# A Helical Minibinder for an Anaerobic Ribonucleotide Reductase Activator

A phenylalanine in a surface loop, with an isoleucine and an aspartate nearby, marked the site studied here. It belonged to the anaerobic ribonucleoside-triphosphate reductase-activating protein of Bacillales, and the binder was an 85-residue helical miniprotein. All structures and outcomes were computed rather than measured, so even plausible effects on binding remain predictions.

Target sequence: MKVINILHDSIVDGAGFRSVVFFSGCIHHCHGCHNPQSWNITNGKDMSQADIFTELIENELTNVTLSGGDPFLQSKEVSELAKALKDAGKNIWCYTGYLFEDLLGNPFHRHLLEQIDVLVDGPFELAKRDLSLLYKGSNNQRIIDVPRSLTDGRIQLYKQ

Starting binder: QANRKRLKRGFRPAVREFIIQYIEKKGGKLNKKEIFKETETELLRKFRRVIKRDLGENPDNSELREELKELMEEVFDELEEEYNQ

The binder's first helix lay along the target's I11, G16, F17 and L61, while its second reached the target's L7, H8, D9, I11 and F17. Each mutant carried two swaps in the binder and was compared with the best design so far, called the reference.

## P13L and K46L

The P13L and K46L changes seemed to hurt predicted binding badly. In helix 2, K46 had lain against the target's D9 and F17, forming a salt bridge with D9 and a hydrogen bond with N59. Leucine kept the packing and reached the target's L61, but could make neither polar bond. In helix 1, L13 met the target's L134. The binder also shifted, losing hydrogen bonds to the backbone of the target's S132 and L61, so the cost could not be traced to one swap.

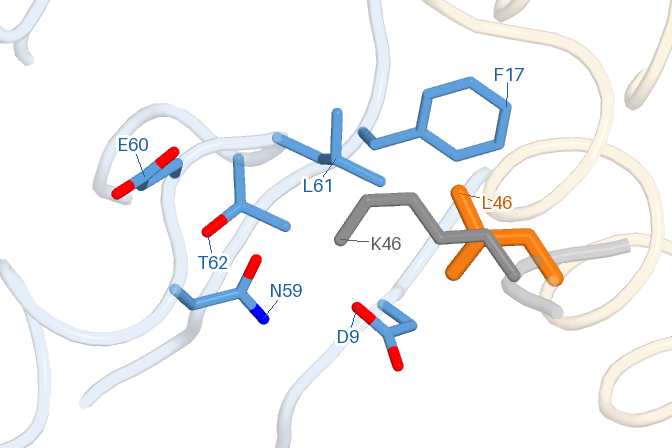
K46L beside the target's D9, F17, N59 and L61, with the old side chain gray, the new one orange and target residues blue. Dashes in these pictures mark polar contacts in a single prediction; only those that persist from model to model count as bonds in the text.

## G10A and F47L

With G10A and F47L applied, predicted binding was greatly enhanced. Glycine in helix 1 had only grazed the target's I11, whereas alanine's methyl group rested on it. In helix 2, leucine reached the target's F17, where phenylalanine had made no lasting contact. Both swaps plausibly improved the hydrophobic fit, and alanine also favors helices, though their shares could not be separated. This mutant became the reference.

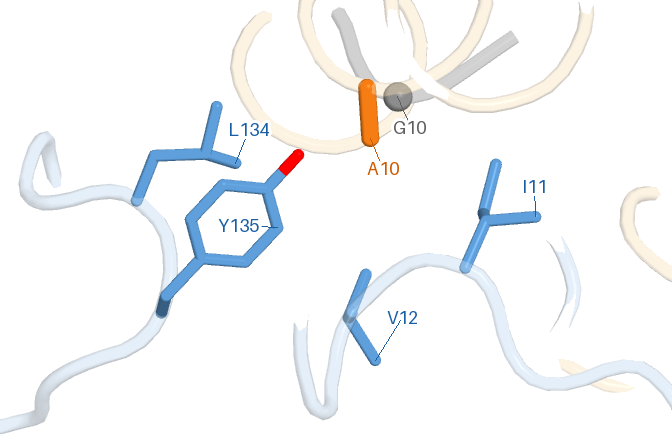
G10A with the target's I11, V12, L134 and Y135.

## N3H and K46P

N3H with K46P appeared to impair modelled binding severely. Position 3, in the opening loop, stayed clear of the target. P46 touched the target's F17 and L61 but gave up D9 and N59, and the binder's F18 and Q21 lost contacts too. Proline lacks a backbone amide hydrogen and may have distorted helix 2.

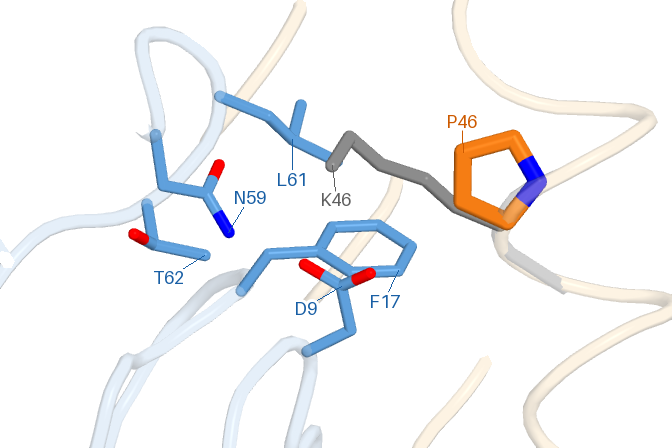
K46P with the target's D9, F17, N59 and L61.

## R9E and Y22A

Predicted affinity following R9E and Y22A turned out lower. R9, in helix 1, had hydrogen-bonded to the backbone of the target's S132, and the shorter, acidic glutamate made no steady contact. Position 22 only brushed the target's L61 either way. The lost bond was the visible candidate, although removing tyrosine could have affected the binder's own packing.

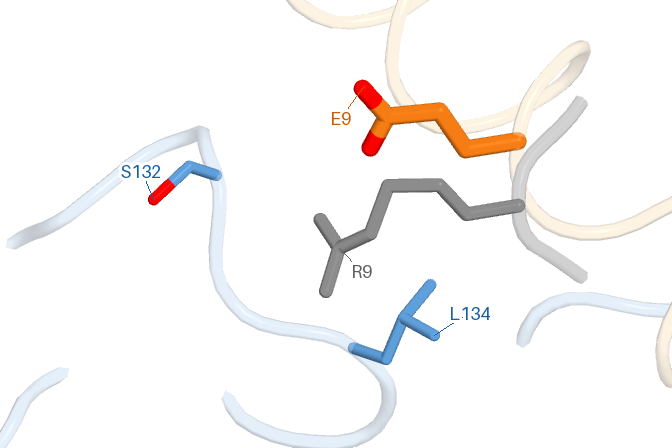
R9E with the target's S132 and L134.

## Q21L and K46Y

The Q21L and K46Y mutant was compared with the reference, and its predicted binding was judged far worse. Q21, in helix 1, had packed on the target's L61 and bonded to its backbone, while leucine scarcely reached it. Y46 lay on the target's D9, F17 and L61 without lysine's polar bonds, and the binder's L47 lost the target's F17. The rigid ring may have crowded this patch.

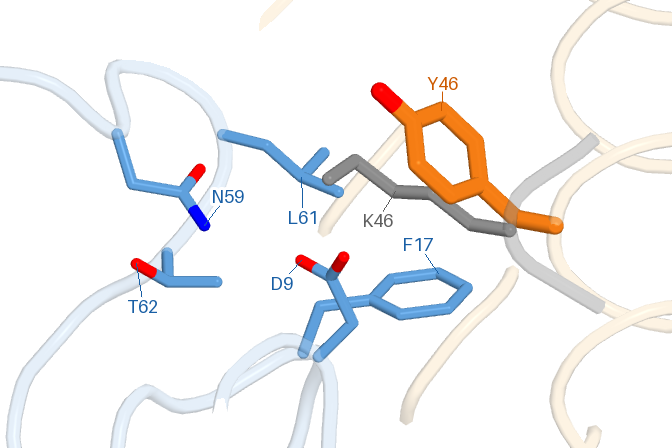
K46Y with the target's D9, F17, N59 and L61.

## A10I and R53W

The A10I and R53W changes seemed to do serious harm to predicted binding. R53, in helix 2, had packed on the target's L7 and hydrogen-bonded to the backbone of H8 and D9. Tryptophan retained only the packing. I10 added the target's L134 to its contact with I11, yet the binder's E17, Q21 and L47 each lost an interaction. Lost backbone bonds, excess bulk or both could have been responsible.

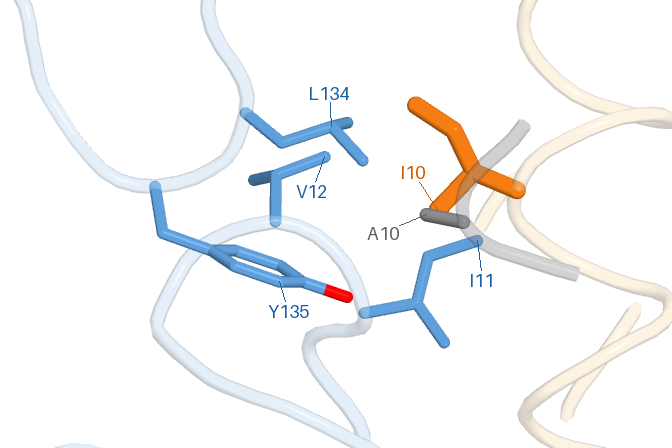
A10I with the target's I11, V12, L134 and Y135.

## Q21M and K46M

With Q21M and K46M applied, predicted binding was roughly maintained, and the reference stood. M21 packed on the target's L61, and M46 on its F17 and L61. The polar bonds of both positions vanished, as did the salt bridge from the binder's K25 to the target's E60. Those bonds were therefore not indispensable in the model. Methionine, flexible and unbranched like lysine, perhaps compensated by fitting where leucine, proline and tyrosine had not.

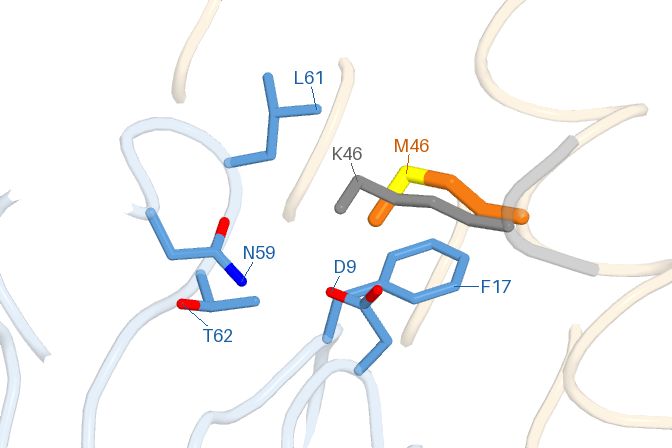
K46M with the target's D9, F17, N59 and L61.

## L47M and R53F

L47M with R53F appeared to weaken computed binding sharply. M47 no longer reached the target's F17. F53 stayed on the target's L7, but its ring had no donors for the backbone of H8 and D9. Helix 2 thus lost both a hydrophobic contact and a polar attachment, and either might have mattered.

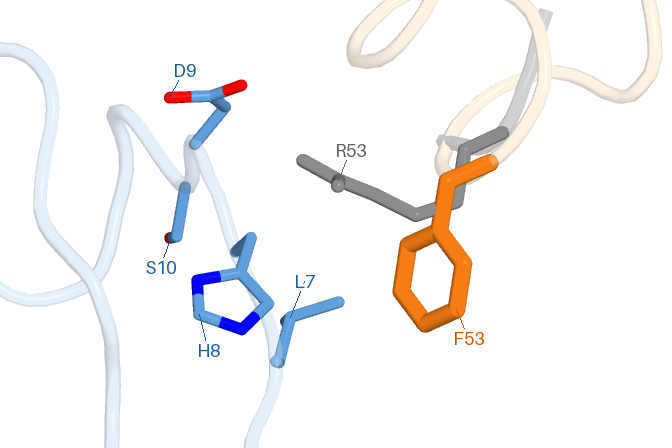
R53F with the target's L7, H8, D9 and S10.

## Y22V and R53H

Predicted affinity following Y22V and R53H turned out much lower. Position 22 remained marginal to the target's L61. Histidine lost arginine's backbone bonds and hardly reached the target's L7, while the binder's K46 let go of the target's N59. Although always paired with another swap, each ring at position 53 had lost the same bonds, suggesting that arginine's reach and donors both counted.

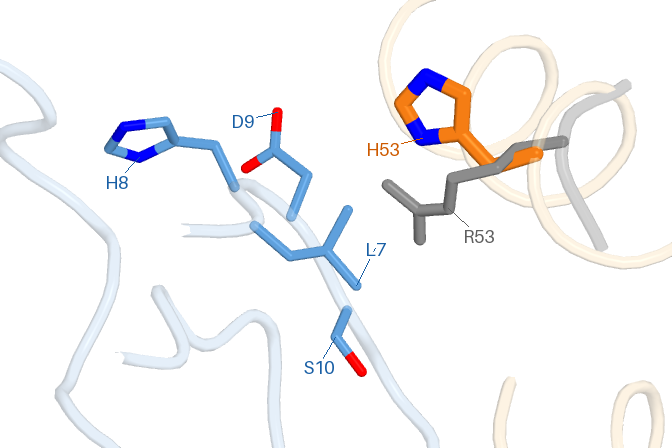
R53H with the target's L7, H8, D9 and S10.

## A14I and L43F

The A14I and L43F mutant was set against the reference, and its predicted binding was judged far worse. A14, in helix 1, had nestled against the target's I11, G16 and F17, and L43, in helix 2, had also touched F17. The mutant could not be placed reliably, so its contacts were unknown. Larger side chains may simply have lacked room.

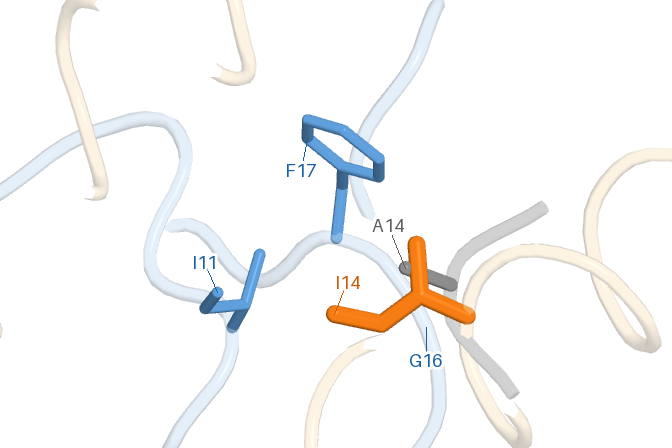
A14I with the target's I11, G16 and F17.

## F11G and Q21K

The F11G and Q21K changes seemed to do little to predicted binding, leaving the reference in place. Glycine surrendered most of the helix 1 phenylalanine's contact with the target's I11. K21 still packed on the target's L61, trading the backbone bond there for bonds to N63 and the backbone of G89. These, and new packing near the target's L131 and L134, may have offset any loss.

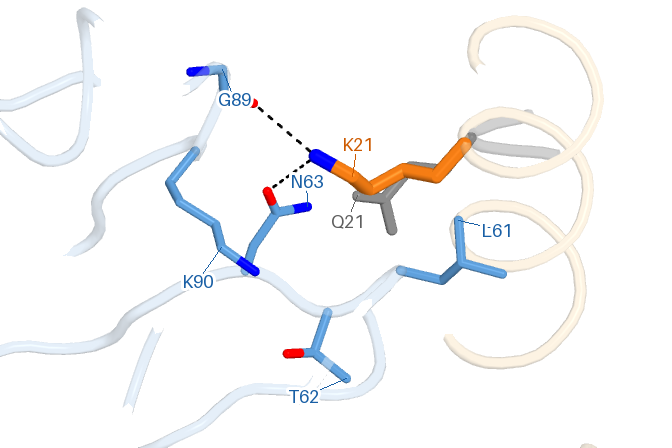
Q21K with the target's L61, N63 and G89.

## F11M and K25E

With F11M and K25E applied, predicted binding was again about maintained, and neither swap was kept. M11 only skimmed the target's I11, and reversing the charge at position 25 in helix 1 removed the salt bridge to the target's E60. Neither contact looked essential, perhaps because exposed salt bridges compete with water and other binder residues also covered the isoleucine.

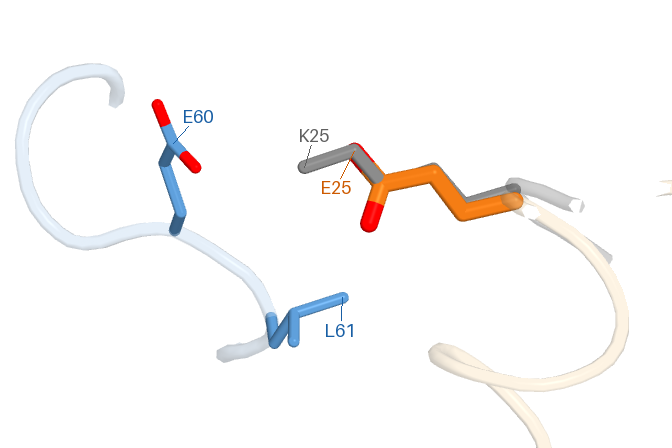
K25E with the target's E60 and L61.

## V15I and V50L

V15I with V50L appeared to impair predicted binding heavily. Position 15, in helix 1, stayed at the fringe of the target's F17. In helix 2, L50 extended beyond valine's contact with the target's I11 to reach F17, while the binder's L47 lost that ring and Q21 lost its backbone bond. The longer side chain may have displaced a well-seated neighbor.

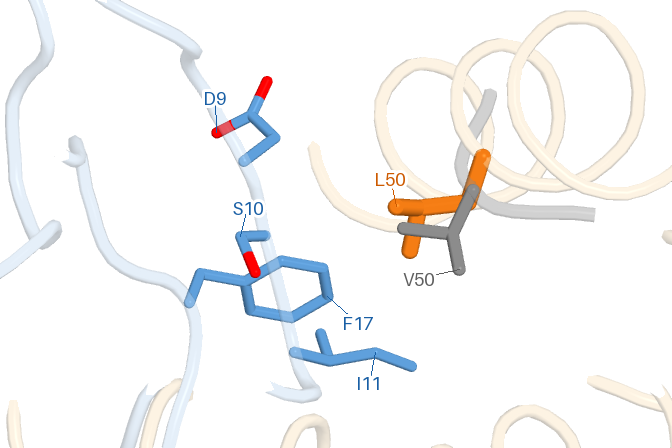
V50L with the target's D9, I11 and F17.

## K25D and L47I

Predicted affinity following K25D and L47I turned out lower. D25 lost the bridge to the target's E60, and the binder's E42 came close to that like charge. I47 still touched the target's F17, but the binder's L7 and A10 left the target's I11, and its R9 left the target's S132. Since losing the bridge had been tolerated before, isoleucine's different branching may have unsettled the helices.

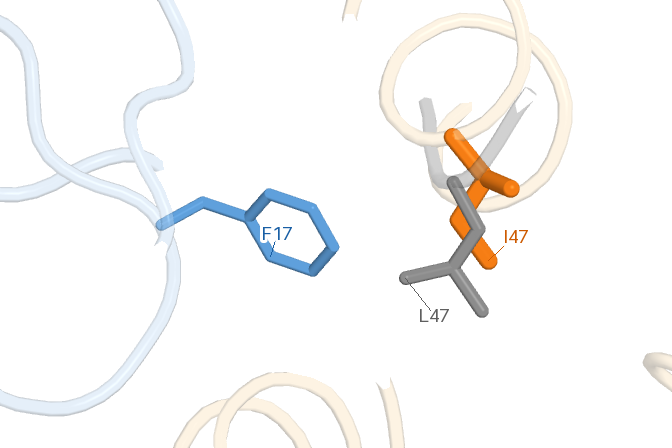
L47I with the target's F17.

## A2V and R6V

The A2V and R6V mutant was weighed against the reference, and its predicted binding was judged better. R6, early in helix 1, had hovered near the target's V12 and its L131 to L134 loop, whereas valine packed on S132 and L134. V2, in the opening loop, only grazed the target's V12. A compact nonpolar group plausibly suited this leucine-rich loop, although neither swap was tested alone. This mutant became the reference.

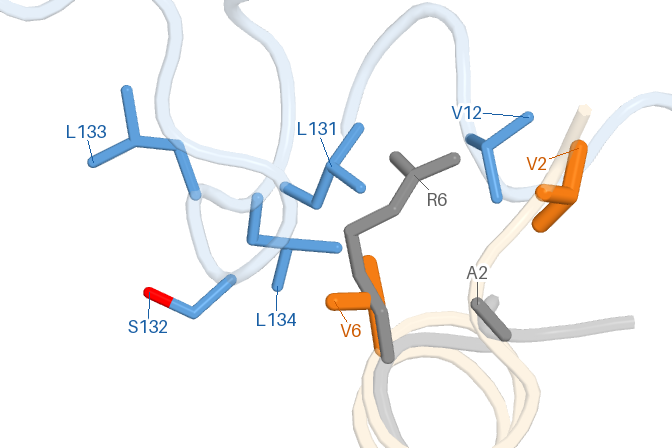
R6V and A2V with the target's V12, S132 and L134.

## I51N and D77A

The I51N and D77A changes seemed to hurt predicted binding. Neither position, in helices 2 and 3 respectively, held a steady target contact before or after, so the interface did not explain the result. Asparagine may have weakened the binder's own hydrophobic packing.

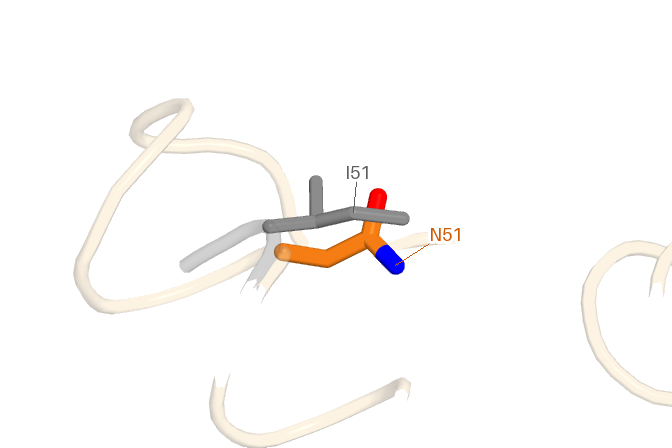
I51N, with no target residue close enough to be drawn.

## The resulting design

The best design carried A2V, R6V, G10A and F47L. Its predicted binding was far better than that of the start, and its interface was modelled confidently.

Final binder: QVNRKVLKRAFRPAVREFIIQYIEKKGGKLNKKEIFKETETELLRKLRRVIKRDLGENPDNSELREELKELMEEVFDELEEEYNQ

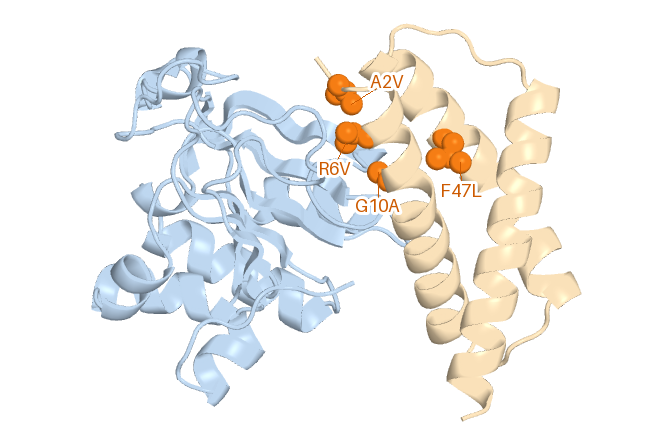
The whole final complex, with the target pale blue, the binder pale orange and side chains differing from the start as orange spheres.

## What the target wanted

The predictions favored a close hydrophobic fit around the target's I11 and F17, with alanine at binder positions 10 and 14, leucine at 43 and 47, valine at 50, and F18 spanning the target's F17 and L61. At the edges they favored valine at 6 against the target's L134, arginine at 53 for the backbone of the target's H8 and D9 and, more tentatively, arginine at 9 for its S132.

Positions 21 and 46 accepted long, flexible side chains, polar or not, and positions 11 and 25 showed some latitude. Because swaps came in pairs, these preferences remained inferences. The predictions argued against extra bulk at 10, 14, 43 and 50, rings at 53, leucine, proline or tyrosine at 46, and assuming that residues away from the interface could be changed freely.